Changing a minibinder against 3-oxoacyl-acyl-carrier-protein reductase

An arginine on a strand of the target sits where the starting binder's helix ends and its first strand begins, and it touches both. The target is 3-oxoacyl-acyl-carrier-protein reductase from Pseudomonadota, and the binder is a 66-residue minibinder. All structures and binding effects here are computed predictions, not measurements.

Target sequence: MDLKLDERVALVTGSSKGIGEGVARVLAREGAIVIVHGRNKIKTEEVAHDIVAQGGRAHVVIGDLTDDDQVQRLVDDAQAFVKPVEIVINNAGGSGATEDWTTTRPETWAAGYDRNVLAAVRITSRLLPAMREAKWGRIVNISSLAAMMPPFKRPDYAAAKAAMIAMRHLWRRLSLWMVLQ

Starting binder: DEARLELFAEAVAEAIAANEEEPVVQIEADLETIRFYIYVGSGEYLLRASYDEDGETVESTLERIA

Predicted starting complex, target first:
Amino acid sequence: MDLKLDERVALVTGSSKGIGEGVARVLAREGAIVIVHGRNKIKTEEVAHDIVAQGGRAHVVIGDLTDDDQVQRLVDDAQAFVKPVEIVINNAGGSGATEDWTTTRPETWAAGYDRNVLAAVRITSRLLPAMREAKWGRIVNISSLAAMMPPFKRPDYAAAKAAMIAMRHLWRRLSLWMVLQ
Amino acid sequence: DEARLELFAEAVAEAIAANEEEPVVQIEADLETIRFYIYVGSGEYLLRASYDEDGETVESTLERIA
């Protein structure tokens, strides 16, 4: 495949394993400079090292996306390696153990929203100004939870799905999307 | 399924590379259905893609939905 992504700088959140690792490897194979992200330094560096061993270009940032100060620092690092980030893959997140209606406490719902929705907001809001200045950018939200899995018996899951839909429409209609038009 | 994950990752890369004439593009990629919601200009579009076992695109449609 030849997608002409040479020299594009891409940040892939949650790319020390799984789907995020796969996306980082493909983007690097297509010529992008990838910034691999995770919370575990050793695993994250292993992915980056393997990308480089296969002829790609990679850098590493470490941080918890639910912590605003850590996000600030990792974004500053990400934008300093080569040039500002042009592609962001919002993949970090996860369901955790929130699937039991009878044991799902409000703080569990809030934590799920934080790591799946607000994590993407913290990252993207900091990267967007450079994309606007360069008049080029790609924001990808990977939604493994976006399975509209019924059962209506999973209220925290349904609420997360609704929030992602609302965030998508809000960004489209308010400052981010309307300003870019 | 590793083959499915590879196909998904390649489809993400293709979606990123598409729409060259739009300055900033927002994409929502659904791993489980392999559907991409692409937000450009004043419109909202749904790209649906199906892949066979060899990873070749069998069918794709682009539809304005808002």
């Amino acid at each position: 495949m030849d997608l002409k992504l040479d020299e594009r700088v891409a940040l892939v959140t949650g790319s020390s394993k799984g789907i995020g690792e796969g996306v980082a490897r493909v983007l690097a194979r297509e010529g992008a400079i990838v910034i691999v992200h995770g919370r575990n330094k050793i695993k994250t560096e292993e992915v980056a090292h393997d990308i480089v061993a296969q002829g790609g270009r990679a850098h590493v940032v470490i941080g918890d996306l639910t912590d605003d100060d850590q996000v600030q620092r990792l974004v500053d690092d990400a934008q300093a390696f080569v040039k500002p980030v042009e592609i962001v893959i919002n993949n970090a997140g996860g369901s955790g153990a929130t699937e039991d209606w009878t044991t799902t406490r409000p703080e569990t719902w809030a934590a799920g929203y934080d790591r799946n929705v607000l994590a993407a907001v913290r990252i993207t809001s900091r990267l967007l100004p450079a994309m606007r200045e360069a008049k080029w950018g790609r924001i990808v939200n990977i939604s493994s939870l976006a399975a509209m899995m019924p059962p209506f018996k999973r209220p925290d899951y349904a609420a997360a799905k609704a929030a992602m839909i609302a965030m998508r429409h809000l960004w489209r209609r308010l400052s981010l999307w309307m300003v870019l038009q | 399924d590793e083959a499915r994950l590879e196909l998904f990752a390649e489809a993400v890369a293709e979606a990123i590379a598409a729409n060259e004439e739009e300055p900033v593009v927002q994409i929502e990629a659904d791993l489980e259905t392999i559907r991409f919601y692409i937000y450009v200009g004043s419109g909202e579009y749904l790209l649906r893609a199906s892949y066979d076992e060899d990873g070749e695109t069998v069918e794709s449609t682009l539809e304005r939905i808002a």

That arginine is the target's R138. The binder's first strand pairs with the target's backbone from G137 to S143, while its helix lies across the target's I19, G22, V23 and V26. Every change below is in the binder, and each mutant is built on the best design so far.

The first mutant has A to M at position 13, P to V at 23 and Q to E at 26. Helix residue A13 grazes the target's L3, L5, V26 and L27, loop residue P23 hydrogen-bonds through its backbone to target G137 and R138, and strand residue Q26 rests on target I139. The predicted classification is affinity-reducing. No reliable pose emerges, so crowding by the methionine or loosening of the loop can only be guesses.

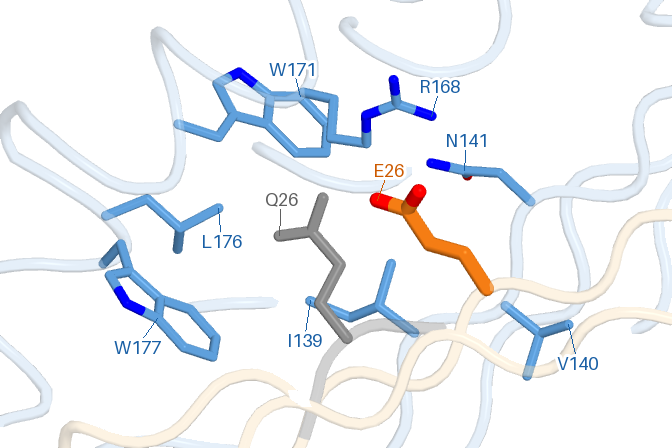
Q to E at 26, overlaid on the earlier pose near target I139, R168 and W171, with the old side chain gray, the new one orange and target residues blue. Each close-up shows one of several predicted models, with close polar atoms joined by dashes; the text goes by what most predictions agree on, which may be fewer bonds.

Next come L to F at position 31 and Y to N at 37. Loop residue L31 leans on target I19, and Y37, in the second strand, has no lasting target contact. Versus the starting design, this variant is predicted to be a much stronger binder. F31 stays on I19 and adds a backbone hydrogen bond with target S143, N37 makes no steady contact, and binder G43 gains a backbone hydrogen bond to target R172. The ring may anchor the end of the paired strand, though neither change is tested alone. Both are carried forward.

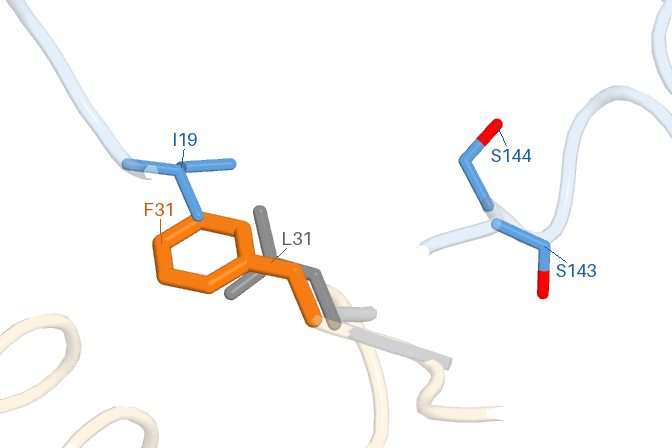
L to F at 31, with target I19, S143 and S144.

The next mutant combines L to M at position 5, V to Y at 25 and E to S at 32. L5 covers target I19 and G22, V25 pairs with target G137 and I139 while touching R138, and E32 lies against target L145. Here the changes lower predicted binding sharply. M5 shifts to G18 and I19, Y25 keeps the pairing and adds a hydrogen bond to R138, and S32 hardly reaches L145. The added bond evidently does not secure a gain, and the contacts do not explain so large a drop.

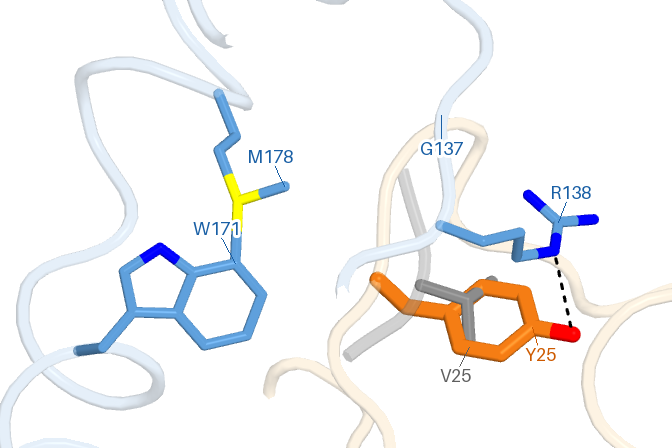
V to Y at 25, with target G137, R138, W171 and M178.

Another mutant carries F to I at position 8, E to Y at 28 and E to I at 32. F8 nestles among target I19, V23 and I142, E28 forms a salt bridge with target R168, and E32 touches target L145. It is classed as strongly affinity-reducing in the prediction. The complex has no dependable pose. Losing both a hydrophobic anchor and a charge pair is a plausible cause.

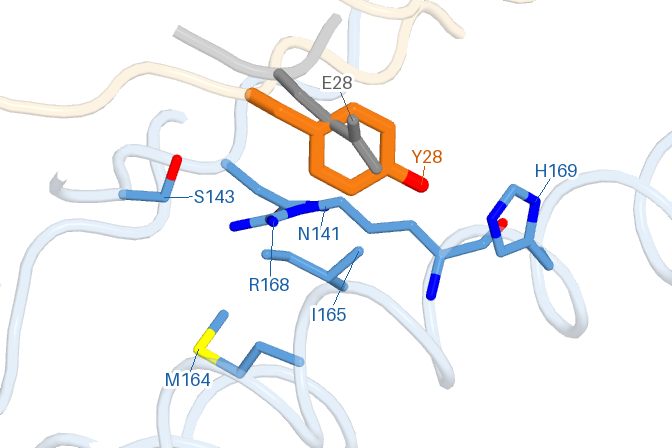
E to Y at 28, overlaid on the earlier pose near target N141, M164 and R168.

Now the changes are N to R at position 19 and I to V at 34. The backbone of loop residue N19 hydrogen-bonds to target R138, while I34 has no steady contact. Versus the best design so far, this is predicted to be an equally good binder, and it is not kept. R19 retains the bond, which probably needs no particular side chain, and V34 remains uninvolved. Binder E20 and E32 gain hydrogen bonds to target W136 and S144, while P23 leaves target K135.

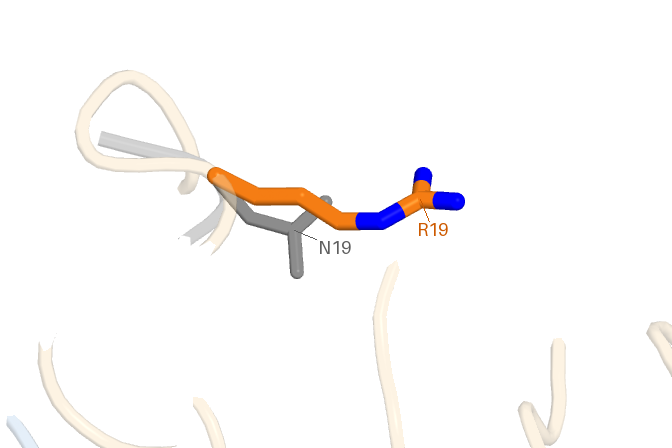
N to R at 19, with no target residue near enough to draw.

A to V at position 9 is paired with Q to L at 26. A9 faces target V23 and V26, and Q26 now rests on target W171. Here modelled binding falls. V9 also touches G22, and L26 spreads over I139, R168 and W171, but the binder loses the E6 salt bridge to target R29 and the G43 bond to target R172. A branched side chain at 9 may nudge the helix out of place.

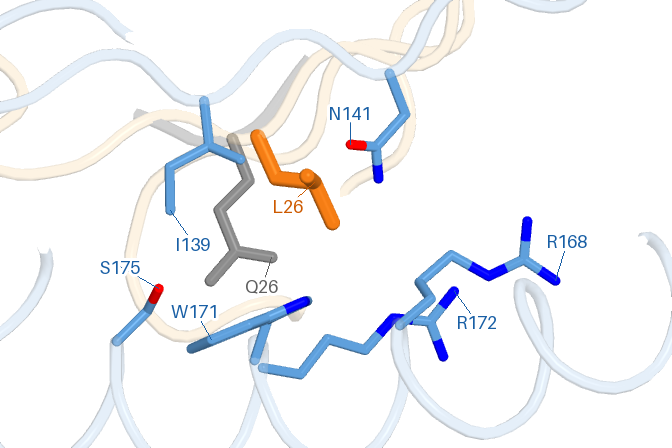
Q to L at 26, with target I139, R168 and W171.

The following mutant has A to L at position 18 and D to L at 30. A18 brushes target R138, and D30 sits against target S144. The computed classification is strongly affinity-reducing. L18 finds no steady partner, L30 only skims S143 to L145, and binder E28 stops packing on target R168. Leucine may be a poor match for the polar serines at this end of the strand.

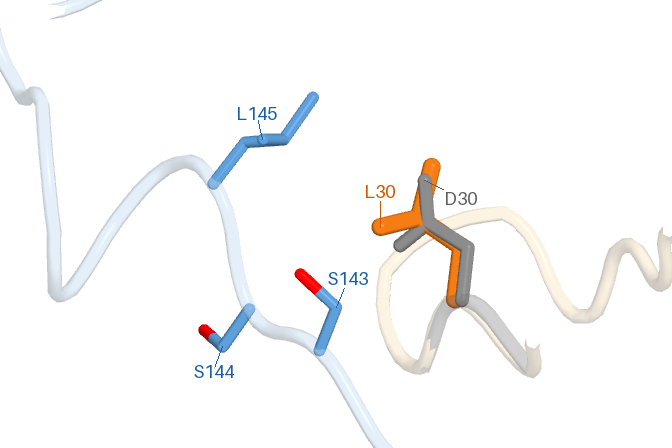
D to L at 30, with target S143, S144 and L145.

A to L at position 9 comes with E to Q at 14. A9 contacts target V23 and V26, and E14, farther along the helix, contacts target M1. Versus the best design so far, this variant is expected to bind far more weakly. L9 adds G22, and Q14 moves to target L3. Binder L5 loses target I19, and binder E22 and P23 lose their backbone bonds to target R138. Losses at both ends suggest that the whole helix shifts.

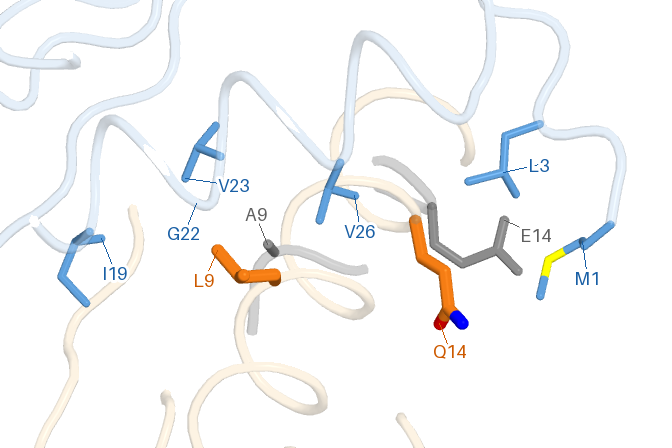
A to L at 9 and E to Q at 14, with target M1, L3, G22, V23 and V26.

Then come A to K at position 9 and E to V at 10. A9 sits on target V23 and V26, while E10 touches V26 and forms a salt bridge with target R29. Here predicted binding drops steeply. K9 lies over G22, V23 and V26, V10 touches only target M1, and neither binder position 6 nor 10 still pairs with R29. A positive charge on a nonpolar patch is a likely cost, perhaps compounded by the lost bridges.

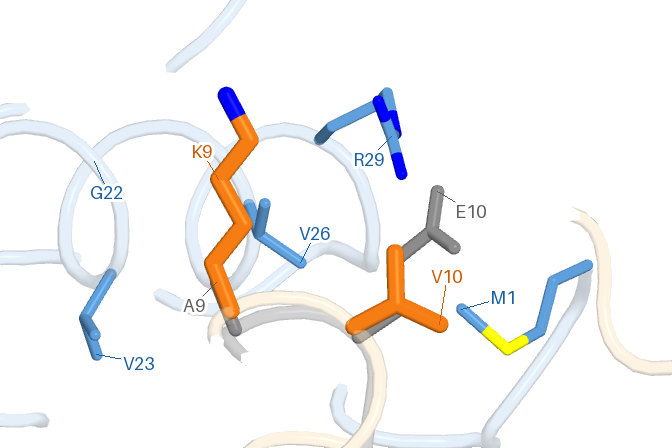
A to K at 9 and E to V at 10, with target M1, G22, V23, V26 and R29.

The next changes are A to N at position 17 and E to Q at 32. A17, at the end of the helix, touches target L5, and E32 touches target L145. The mutant is predicted to be affinity-reducing. N17 moves to target K4 and Q32 to target M148. Asparagine may suit the leucine surface less well than alanine, though the lost charge at 32 could also matter.

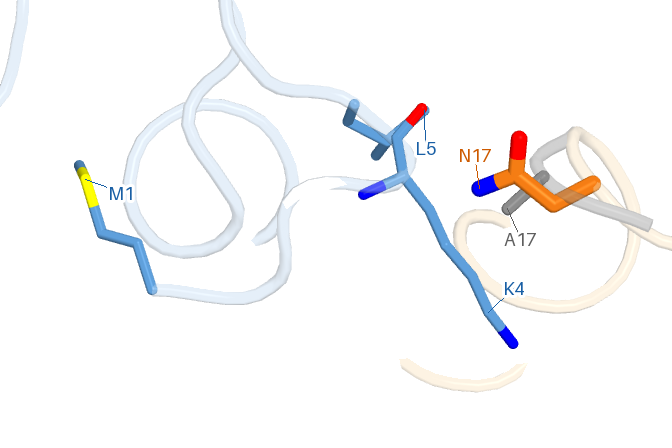
A to N at 17, with target M1, K4 and L5.

A to F at position 9 is combined with P to A at 23. A9 meets target V23 and V26, while P23 rests on target K135 and bonds through its backbone to G137 and R138. Versus the best design so far, this is predicted to be a far weaker binder. No trustworthy pose is found. The ring may not fit between the helices, and alanine may relax the loop leading into the strand.

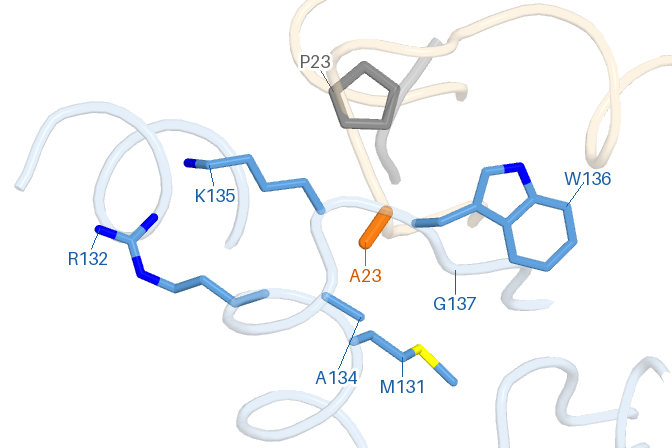
P to A at 23, overlaid on the earlier pose near target K135, W136 and G137.

Another mutant brings F to T at position 8, V to F at 25 and E to G at 28. F8 packs against target I19, V23 and I142, V25 pairs with the target strand beside R138, and E28 bridges to target R168. Here computed binding falls a long way, and the binder's placement is uncertain. Threonine offers little nonpolar surface and glycine tends to destabilize strands, but their effects cannot be separated from that of F25.

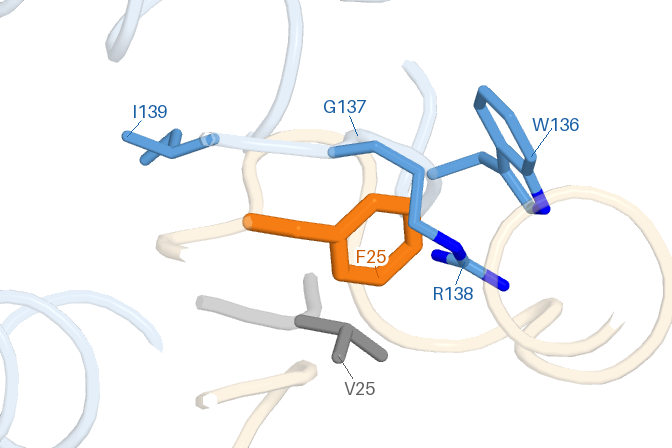
V to F at 25, overlaid on the earlier pose near target W136, G137, R138 and I139.

Next are V to T at position 40 and G to E at 41, in a loop where neither residue has a steady target contact. The predicted classification is affinity-enhancing. T40 just reaches target R172, and E41 grazes target S175 and V179. Binder E20 and D30 gain backbone-mediated hydrogen bonds to target W136 and L145, while the G43 bond to R172 goes. Such light contacts explain little, though a more polar, less flexible loop may help. Both changes are carried forward.

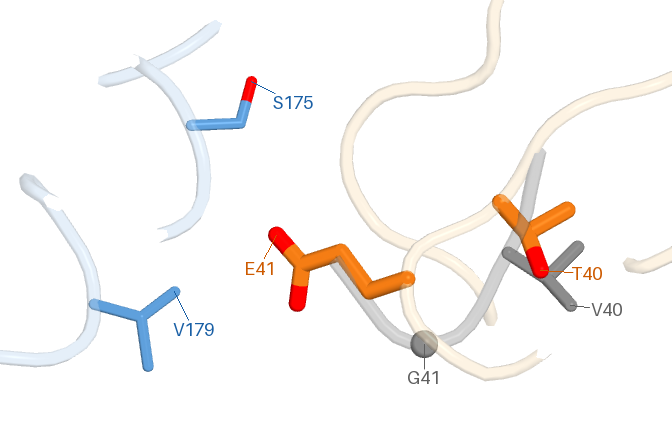
V to T at 40 and G to E at 41, with target S175 and V179.

The helix now takes A to P at position 9, A to D at 13 and A to V at 17. A9 lies on target V23 and V26, A13 skims target L3, L5, V26, L27 and E30, and A17 touches target L3. Versus the best design so far, this variant is modelled as much the weaker binder. It has no convincing pose. Proline probably disrupts the helix, and aspartate would put a charge near leucines and an acidic residue.

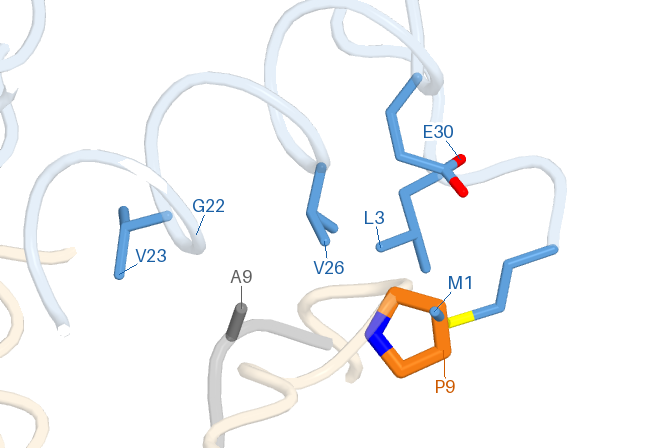
A to P at 9, overlaid on the earlier pose near target G22, V23 and V26.

A to Q at position 9 accompanies A to V at 17. Again A9 touches target V23 and V26, and A17 touches target L3. Here predicted binding holds steady, and the changes are not kept. Q9 packs on G22 and V23 and hydrogen-bonds to the backbone of target G18 and I19, while V17 covers target L3 and L5. These gains may offset the loss of binder L5 from G22, F8 from V23 and E6 from target R29. Size alone therefore seems not to rule position 9.

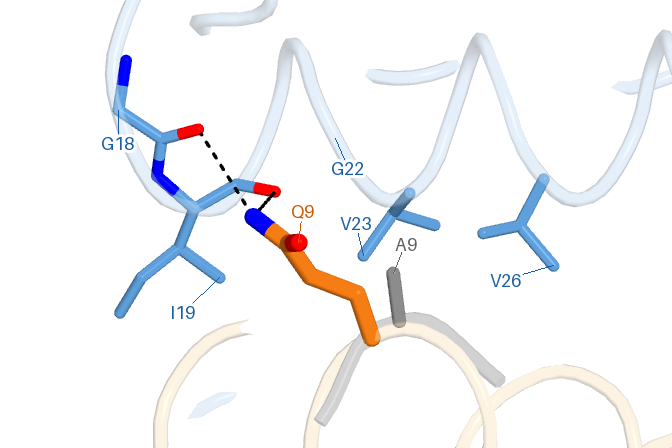
A to Q at 9, with target G18, I19, G22, V23 and V26.

The next mutant has I to Q at position 16, A to I at 17 and A to D at 18. I16 sits among target L27, I87, R138 and V140, with a backbone bond to R138, while A17 touches target L3 and A18 brushes R138. It is predicted to be strongly affinity-reducing. No pose can be trusted. A polar amide in the hydrophobic pocket of I16 is the likeliest cause, although it is not isolated.

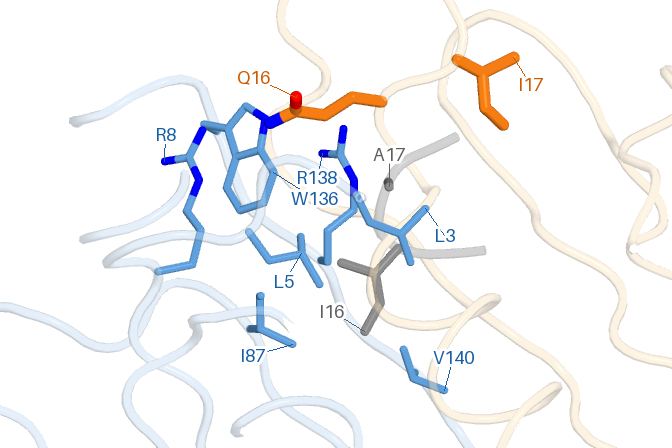
I to Q at 16 and A to I at 17, overlaid on the earlier pose near target L3, I87, R138 and V140.

L to F at position 5, E to L at 6 and E to T at 10 are tried together. L5 covers target G18, I19 and G22, both glutamates form salt bridges with target R29, and E10 also touches target M1 and V26. Versus the best design so far, the variant is expected to bind about equally well and is set aside. F5 keeps G18 and I19, L6 grazes V26 and R29, T10 keeps M1, and binder D30 loses its bond to target L145. The bridges appear dispensable here, perhaps because they are exposed to water.

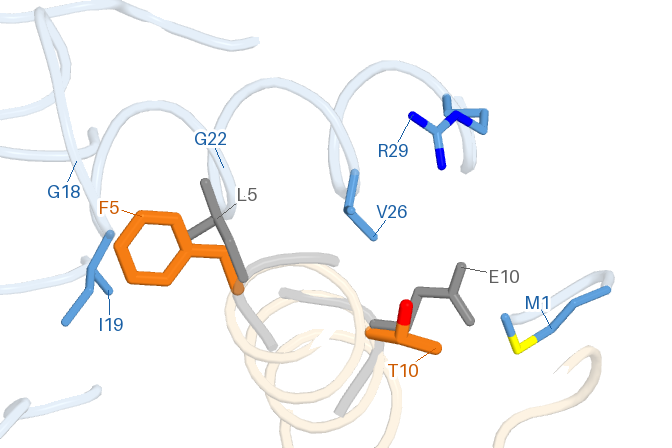
L to F at 5 and E to T at 10, with target M1, G18, I19, V26 and R29.

E to R at position 6 joins N to L at 19 and Q to I at 26. E6 bridges to target R29, N19 bonds through its backbone to target R138, and Q26 rests on target W171. Here the changes raise predicted binding, and all are kept. R6 has no steady contact, L19 retains the backbone bond, and I26 touches both I139 and W171. Binder A9 gains target G22, while binder L5, F8 and D30 lose their contacts with G22, V23 and L145, respectively. Isoleucine suits a strand and this nonpolar patch, but its share is uncertain, since leucine reached the same residues in a mutant that fared worse.

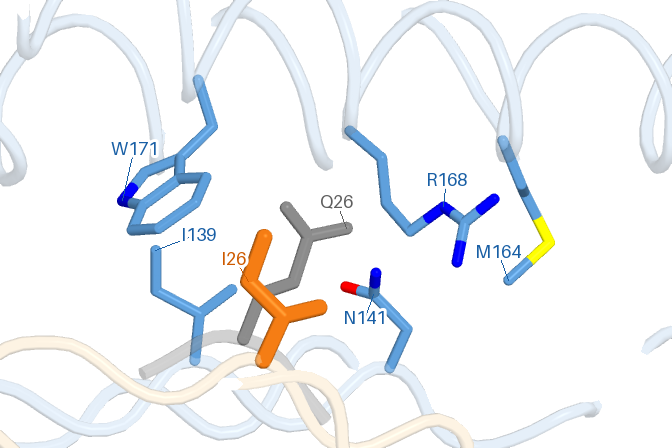
Q to I at 26, with target I139, R168 and W171.

This last mutant is the best overall and is predicted to bind far better than the start, with a confidently modelled interface. It carries R6, L19, I26, F31, N37, T40 and E41.

Final binder: DEARLRLFAEAVAEAIAALEEEPVVIIEADFETIRFNIYTESGEYLLRASYDEDGETVESTLERIA

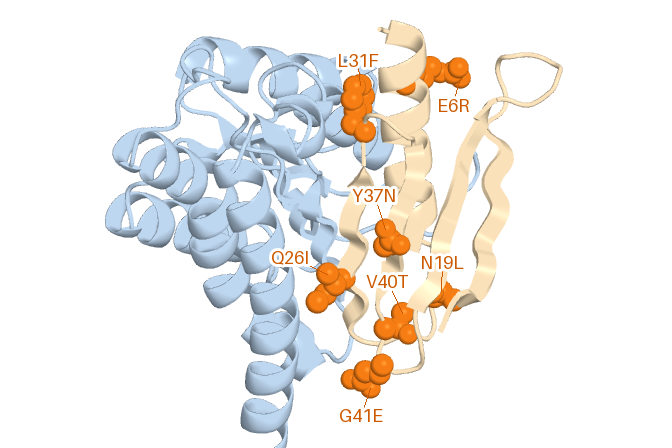
The final complex, with the target pale blue, the binder pale orange and side chains that differ from the start as orange spheres.

The predictions favor a binder that pairs its backbone with target G137, I139, N141 and S143 through positions 23, 25, 27 and 29, and offers backbone hydrogen bonds to target R138 from the preceding loop. They favor hydrophobic side chains around that frame: F8 on target I19 and I142, I16 against target L27, I87 and V140, I26 on target I139 and W171, and F31 on target I19. Alanine suits binder positions 9 and 13. Glutamine at 9 is tolerated alongside valine at 17, probably because it reaches the target's backbone. Polar residues suit 40 and 41, while 6 and 19 accept varied side chains.

The predictions disfavor mutants with large hydrophobic residues, lysine or proline at 9, aromatics at 25, leucine at 30, or replacements of F8, I16, P23 or E28. Each of these was tried alongside other changes, so they are cautions about combinations and do not establish the effect of any single residue.